The target is dihydromonapterin reductase from Gammaproteobacteria.

Target sequence: MLNHALESLLRGHGHAASDIIHITDYVVERGSDKHIAYAASKAALDNMSRSFARKLAPEIKVNAIAPSLILFNEGDDAEYRKQALDKSLMKIAPGEKEISDLIEYLFSSRYVTGRSFAVDGGRHLR

Starting nanobody, numbered sequentially along the chain: QVQLVESGGGSVQAGGSLRLSCAASGTTSSDYMMGWFRQAPGKEREGVAALVSRFHATYYADSVKGRFTVSLDNAKNTVYLQMNSLKPEDTALYYCAALGGEILVFSLSHFYDYWGQGTQVTVSA

Predicted complex (target, then binder):
Amino acid sequence: MLNHALESLLRGHGHAASDIIHITDYVVERGSDKHIAYAASKAALDNMSRSFARKLAPEIKVNAIAPSLILFNEGDDAEYRKQALDKSLMKIAPGEKEISDLIEYLFSSRYVTGRSFAVDGGRHLR
Amino acid sequence: QVQLVESGGGSVQAGGSLRLSCAASGTTSSDYMMGWFRQAPGKEREGVAALVSRFHATYYADSVKGRFTVSLDNAKNTVYLQMNSLKPEDTALYYCAALGGEILVFSLSHFYDYWGQGTQVTVSA
Repeated sequence: MLNHALESLLRGHGHAASDIIHITDYVVERGSDKHIAYAASKAALDNMSRSFARKLAPEIKVNAIAPSLILFNEGDDAEYRKQALDKSLMKIAPGEKEISDLIEYLFSSRYVTGRSFAVDGGRHLR
Repeated sequence: QVQLVESGGGSVQAGGSLRLSCAASGTTSSDYMMGWFRQAPGKEREGVAALVSRFHATYYADSVKGRFTVSLDNAKNTVYLQMNSLKPEDTALYYCAALGGEILVFSLSHFYDYWGQGTQVTVSA
């Protein structure tokens, strides 16, 4: 009876179903020679993601997604697109579905917290 | 300061469709997280749909997947919620909300900085 009442209260406040996802950047791992302050800010956010995961568990999961090239802009010409694709191992711009599917997995997981998921086509190895 | 104004609510029979709009004014970057919430009488406010504008990435509550679609028109600073195959249980006051920065939260309404005043959706059997 007491455990049932407590369980109902916790369920009402989204226990284990609540998530935070930080959008960082693949440059957190690789660094950037052109955007040093930006890279530093994303590294700070990446570290904060782990700290919040520790502080808010088990009620709230906290993860990060660290993207690279996901979509081209409409005005990007063929030469730019070729050069951009060559920077990763997978050599594609995967589109928004790649990010949406990962968000779906992270929110549906009951166990994954405190992790950073690079979606960069292996660029961090180049 | 961001201000959000919802519109497009109304009454419809089960099986019908409605499109809600959320017009943002003030400064809203393409990096904002936008969300739709709803609250039925006597129930807790719940997340319906979310959009990460930078990637056009979306997330939906299980109860609305396949029926609702969220989208963004950057030129108009307007987020849409297309609601198809409406059911009586979709009856609620619908809110749009915005959260600055690059954080995605779906069900944690306290994290959202800006809220609209809501638009009523009523679905009759």

All structures and binding outcomes here are computed, with no measurements behind them.

## Variant 1: I103T + L104I

In CDR3, binder Ile103 rests on target His22, while Leu104 makes a backbone hydrogen bond with target Ile21 and packs against target Ile21, Ile103 and Phe107. Predicted binding is essentially unchanged, so the starting design stays. Threonine keeps the histidine contact, and isoleucine keeps the hydrogen bond while packing against target Ile23 and Ile103.

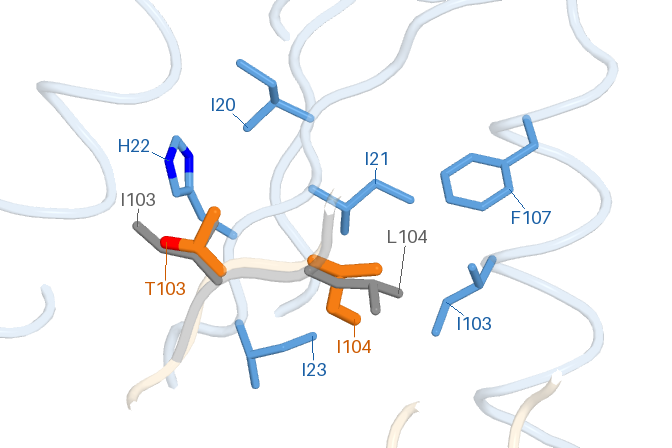
L104I and I103T near target Ile21, His22 and Ile23, with old side chains gray, new ones orange and target residues blue. Only one of the repeated predictions is pictured each time, with dashes for its possible hydrogen bonds; the description keeps to bonds found in a majority of the models.

## Variant 2: F55R + E102L

Binder Phe55, in CDR2, sits among target Ile23, Pro67, Ile70 and Ile99. CDR3's Glu102 pairs with the backbone of target Ile23 and forms a salt bridge with target Lys42. The variant is predicted to bind far more weakly, and cannot be placed reliably. Putting charge into a hydrophobic patch and removing the salt bridge could both contribute.

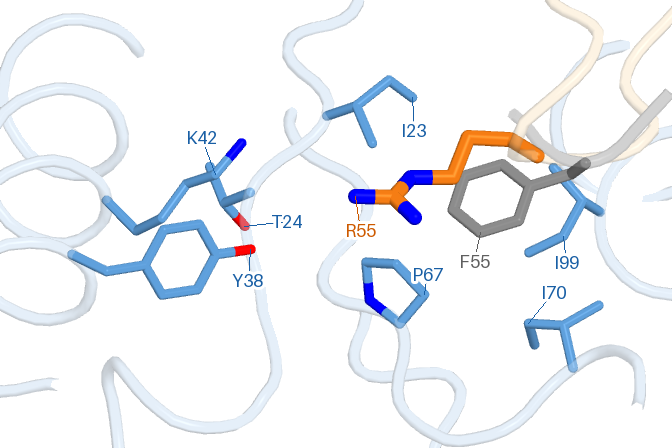
F55R laid onto the earlier pose, near target Ile23, Pro67, Ile70 and Ile99.

## Variant 3: L104Y + F111Y

Tyrosines replace CDR3's Leu104, on target Ile21, Ile103 and Phe107, and Phe111, on target Ile20. Predicted affinity stays about level, and neither change is kept. The pose shifts: binder Met33 reaches target Phe107, while Phe55 trades much of its hydrophobic patch for target Glu96 and Ser100. Gains may offset losses.

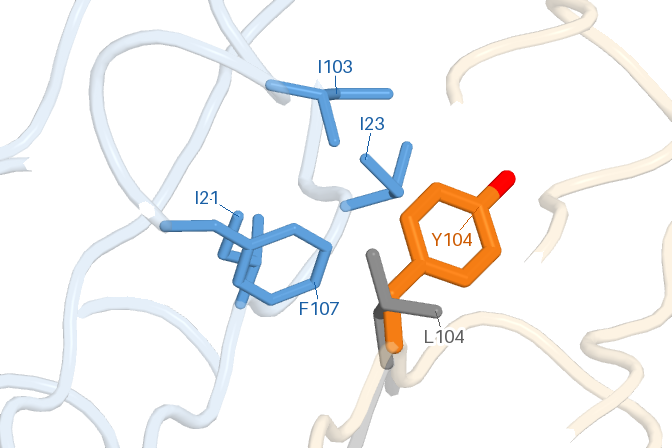
L104Y with target Ile21, Ile23, Ile103 and Phe107.

## Variant 4: E102D + S107D

Binder Glu102 engages target Ile23 and Lys42, while Ser107, further along CDR3, only grazes target Ala17 and Ser18. Predicted binding is improved, making this the best design so far. Binder Asp102 keeps the backbone bond but shows no salt bridge in this model, and Asp107 remains peripheral. The contacts don't explain the gain.

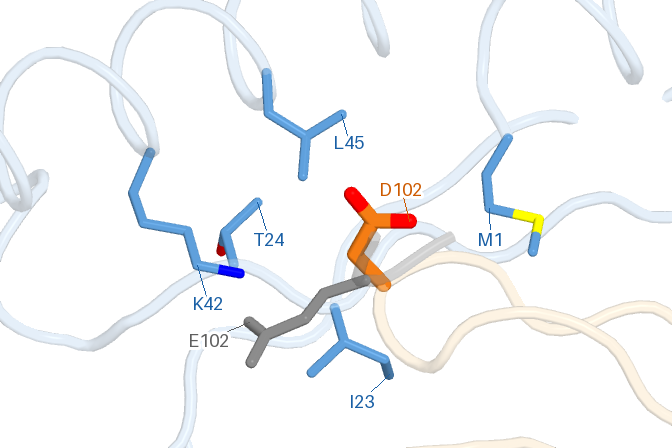
E102D near target Ile23, Lys42 and Leu45.

## Variant 5: A57V + L104A

CDR2's Ala57 lies against target Ile99 and Ser100, and binder Leu104 covers target Ile21, Ile103 and Phe107. The pair is computed to be strongly unfavorable. Valine loses target Ile99, and alanine retains only the backbone bond, suggesting that backbone pairing needs hydrophobic packing alongside it.

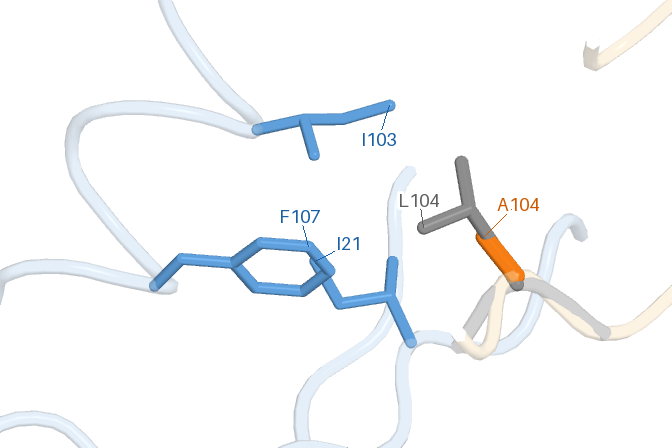
L104A facing target Ile21, Ile103 and Phe107.

## Variant 6: G100I + G101D

Neither of these CDR3 glycines touches the target consistently. Replacing them is expected to reduce affinity. Binder Ile100 finds no partner and Asp101 merely brushes target Met1, so the cost may lie in restricting the loop's backbone.

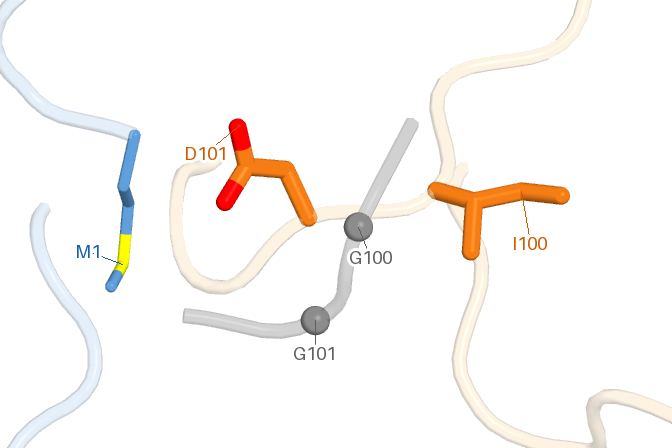
G101D and G100I with target Met1.

## Variant 7: F55L + F111G

Binder Phe55 occupies the patch around target Pro67, and Phe111 now contacts target Leu9 and Ile20. Predicted binding is sharply reduced, and no dependable pose emerges. Lost hydrophobic surface is a plausible cause, though the two sites' shares can't be separated.

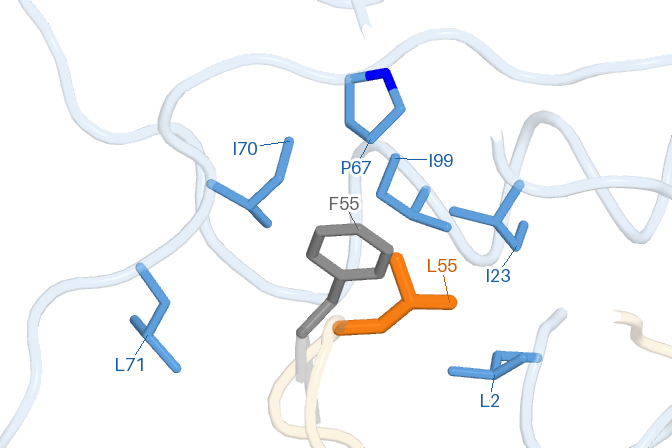
F55L among target Ile23, Pro67, Ile70 and Ile99.

## Variant 8: G100S + Y112K

Gly100 and Tyr112, both in CDR3, have no stable target contacts. This variant is predicted to bind much more weakly. The replacements make none either, but the pose moves and binder Phe111 leaves target Ile20. One or both original residues may support the loop's shape.

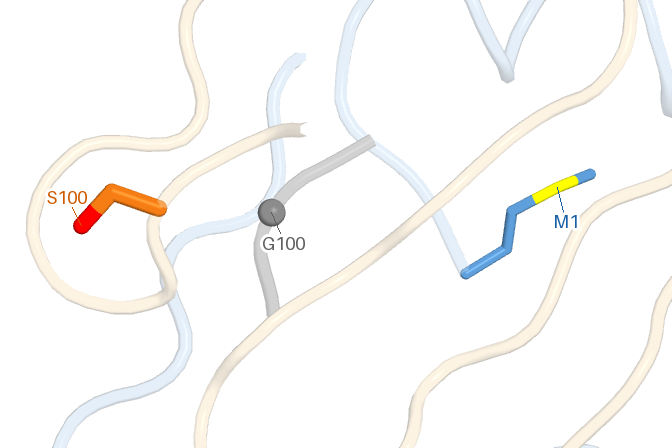
G100S with target Met1.

## Variant 9: R54L + Y59A

In CDR2, Arg54 skims the target around Asp25 and Pro67, while Tyr59 lies across target Ile103, Glu104 and Phe107. A large drop in affinity is expected. Leucine makes no lasting contact and alanine reaches only target Phe107, so uncovering that helix probably contributes.

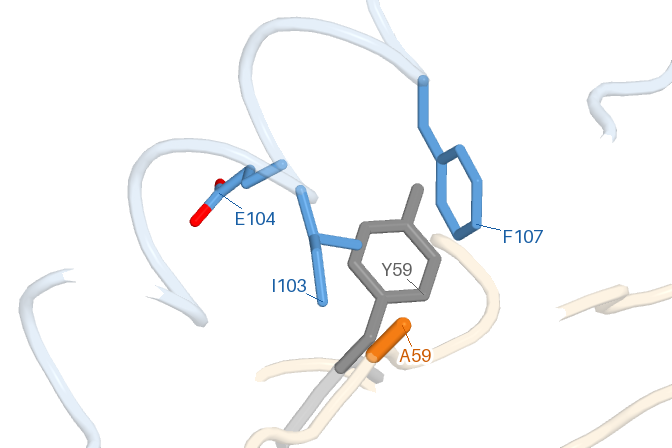
Y59A beside target Ile103, Glu104 and Phe107.

## Variant 10: G101L + D113H

CDR3's Gly101 and Asp113 both lack a regular partner on the target. The changes are computed to be unfavorable. Neither new side chain gains one, so the contacts leave the loss unexplained.

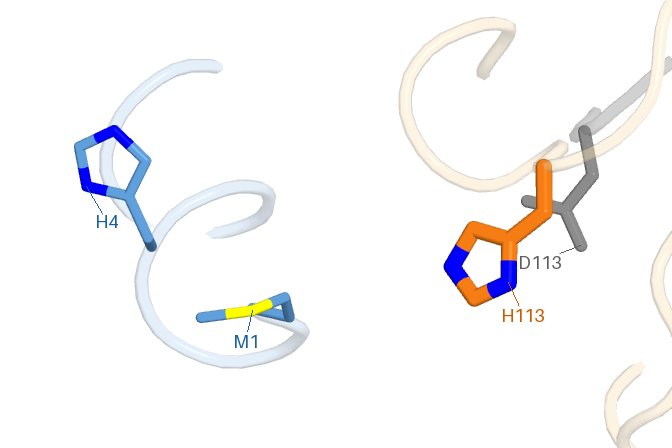
D113H with target Met1 and His4.

## Variant 11: R54P + D102S

Binder Arg54 touches the target only lightly, and Asp102 pairs with the backbone of target Ile23. Predicted binding is greatly reduced. Yet serine keeps that bond, packs against the same residue and hydrogen-bonds to target Lys42. Proline, which makes no steady contact, may distort CDR2, or the lost negative charge may matter.

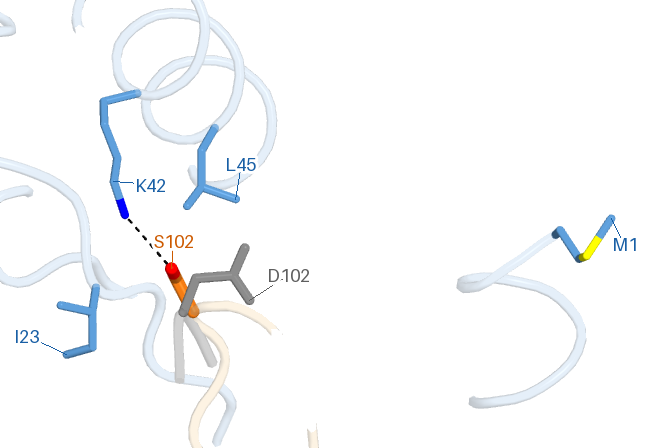
D102S near target Ile23, Lys42 and Leu45.

## Variant 12: S29D + F111L

CDR1's Ser29 has no persistent contact, while binder Phe111 leans on target Leu9 and Ile20. The variant is predicted to bind more tightly and becomes the best design so far. Leucine contacts target Leu6 instead. It may fit the target's N-terminal region better, though an indirect effect of binder Asp29 is also possible.

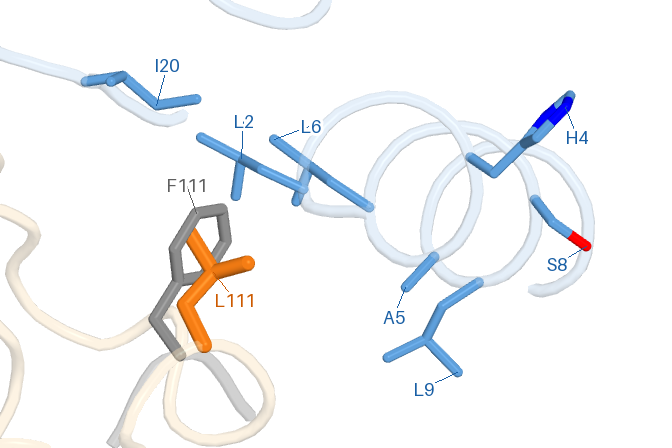
F111L near target Leu6, Leu9 and Ile20.

## Variant 13: I103L + L104Y

Binder Ile103 touches target Ile20 and His22, and its neighbor Leu104 touches target Ile21, Ile103 and Phe107. These changes are expected to reduce affinity. All those contacts survive, leaving no obvious cause. Tyrosine was tolerated in variant 3, so I103L or the altered background may be responsible.

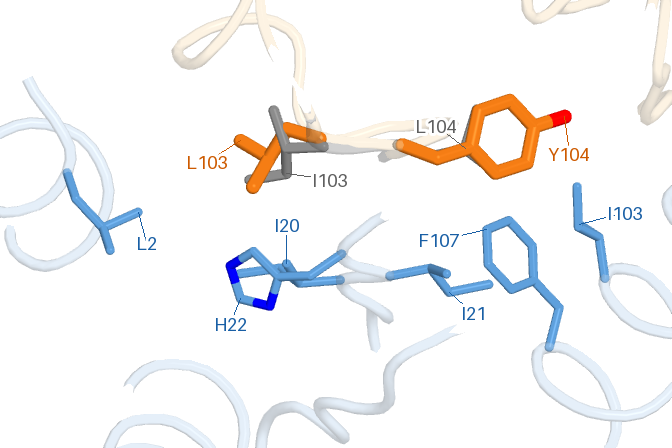
L104Y and I103L with target Ile20, Ile21, His22, Ile103 and Phe107.

## Variant 14: F55I + L104V

Smaller, β-branched residues replace binder Phe55, in the patch around target Pro67, and Leu104, on target Ile21, Ile103 and Phe107. The combination is computed to be very unfavorable. Isoleucine retains only target Ile99, valine swaps target Ile103 for Ile23, and binder Phe106 loses target Phe107. New hydrogen bonds from binder Arg54 to target Thr24 and Tyr38 apparently cannot compensate.

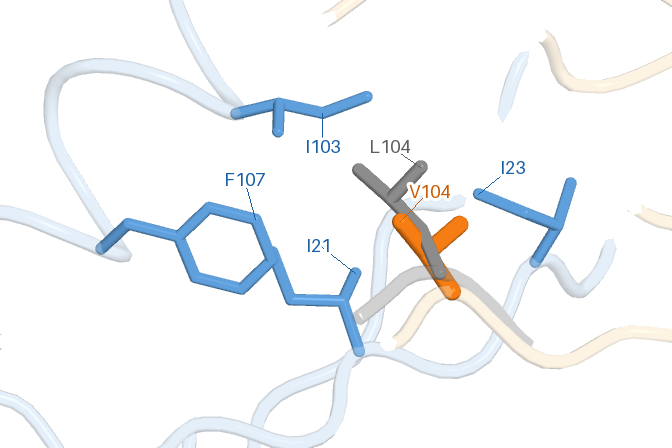
L104V with target Ile21, Ile23, Ile103 and Phe107.

## Variant 15: G101P + I103E

Binder Gly101 just reaches target Ile23, and binder Ile103 sits on target Ile20 and His22. Predicted binding is reduced, although these contacts persist. Proline may strain the loop, and a carboxylate is probably a poor neighbor for target Ile20.

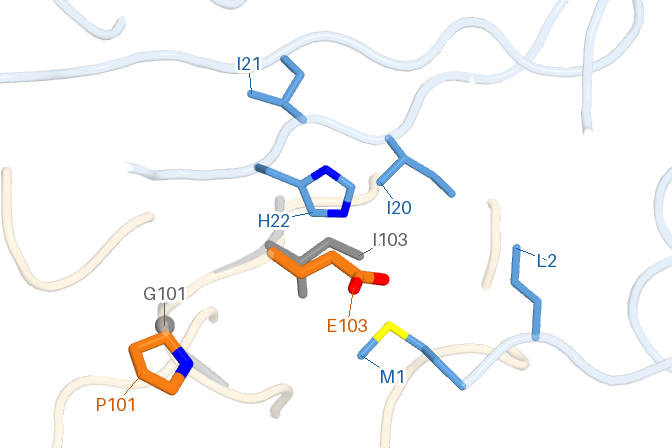
I103E and G101P near target Ile20, Ile21 and His22.

## Variant 16: R54Y + Y59I

In the best design so far, binder Arg54 forms a salt bridge with target Asp25 but lies near the like-charged Lys42. Binder Tyr59 spans target Ile103, Glu104 and Phe107. The variant is predicted to bind far more weakly. The new tyrosine finds no partner and isoleucine misses target Glu104, and either loss could matter.

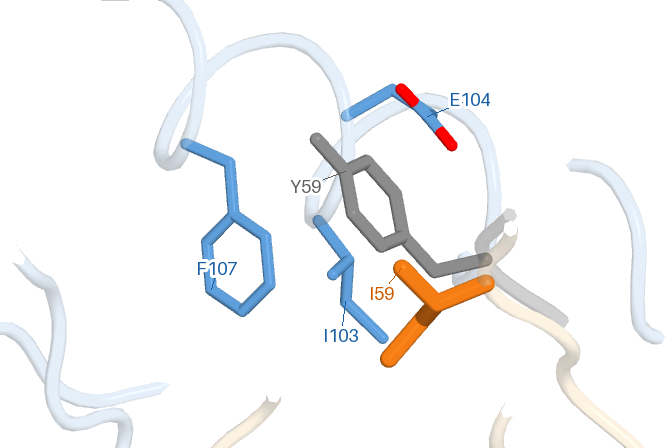
Y59I against target Ile103, Glu104 and Phe107.

## Variant 17: F55R + Y59N

Both aromatics contact the target helix, binder Phe55 at its Ile99 and Tyr59 around its Ile103. Replacing them is expected to reduce affinity severely. In a shifted pose, arginine bridges to target Glu96 but abandons target Ile23, Pro67 and Ile70, while asparagine touches only target Phe107. The salt bridge seems a poor exchange for aromatic packing.

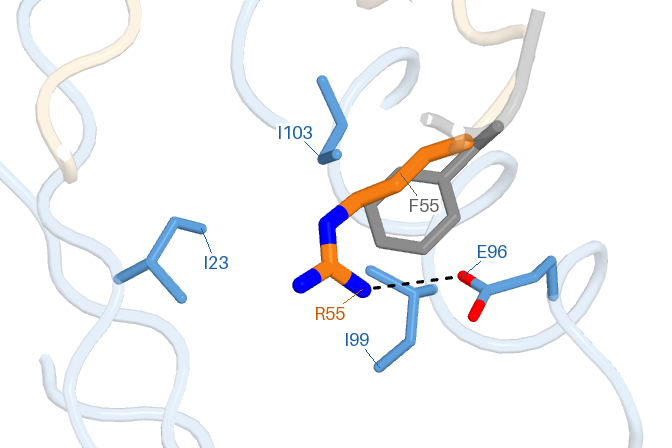
F55R near target Ile23, Glu96, Ile99 and Ile103, with the old binder laid onto the new pose.

## Variant 18: T28I + L104I

CDR1's Thr28 makes no sustained contact, while binder Leu104 still meets target Ile21, Ile103 and Phe107. Predicted binding is improved, and both changes are kept. Binder Ile104 preserves the backbone bond and trades target Phe107 for Ile23, against which binder Asp102 now also packs, though binder Ile103 leaves target His22. Closer packing around target Ile23 may help, but L104I brought no gain alongside I103T, so it can't be credited alone.

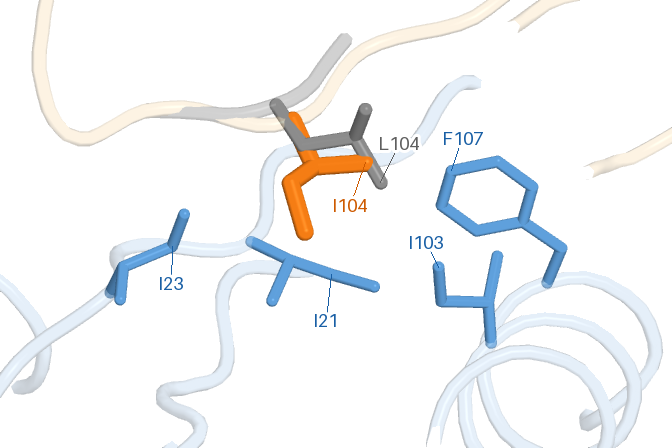
L104I with target Ile21, Ile23, Ile103 and Phe107.

## What the target wants

The best design overall carries T28I + S29D + E102D + L104I + S107D + F111L. It is predicted to bind far more tightly than the start, with a confidently modelled interface.

Final sequence: QVQLVESGGGSVQAGGSLRLSCAASGTIDSDYMMGWFRQAPGKEREGVAALVSRFHATYYADSVKGRFTVSLDNAKNTVYLQMNSLKPEDTALYYCAALGGDIIVFDLSHLYDYWGQGTQVTVSA

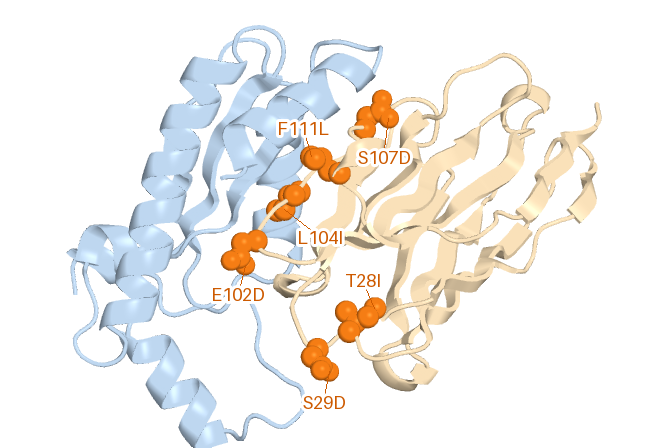
The final complex, with the target pale blue, the binder pale orange and the changed side chains as orange spheres.

The predictions favor a CDR3 whose backbone pairs with the target strand, binder 102 with target Ile23 and binder 104 with target Ile21. An acid suits position 102, where the final aspartate bridges to target Lys42. Position 104 favors a substantial hydrophobe such as isoleucine or leucine, with nonpolar binder residues 103, 105 and 108 covering target Ile20. Position 111 accepts leucine or an aromatic.

In CDR2, the models favor Phe55 on the patch formed by target Ile23, Pro67, Ile70 and Ile99, with small Ala57 and aromatic Tyr59 along the target helix. Binder Thr58 hydrogen-bonds to target Ser100, and framework Lys65 pairs with target Glu104.

The predictions argue against shrinking these hydrophobic anchors or making them polar, and against replacing binder Arg54, Gly100 or Gly101, however modest their contacts. Because every change came paired with another, these preferences for single positions remain inferences.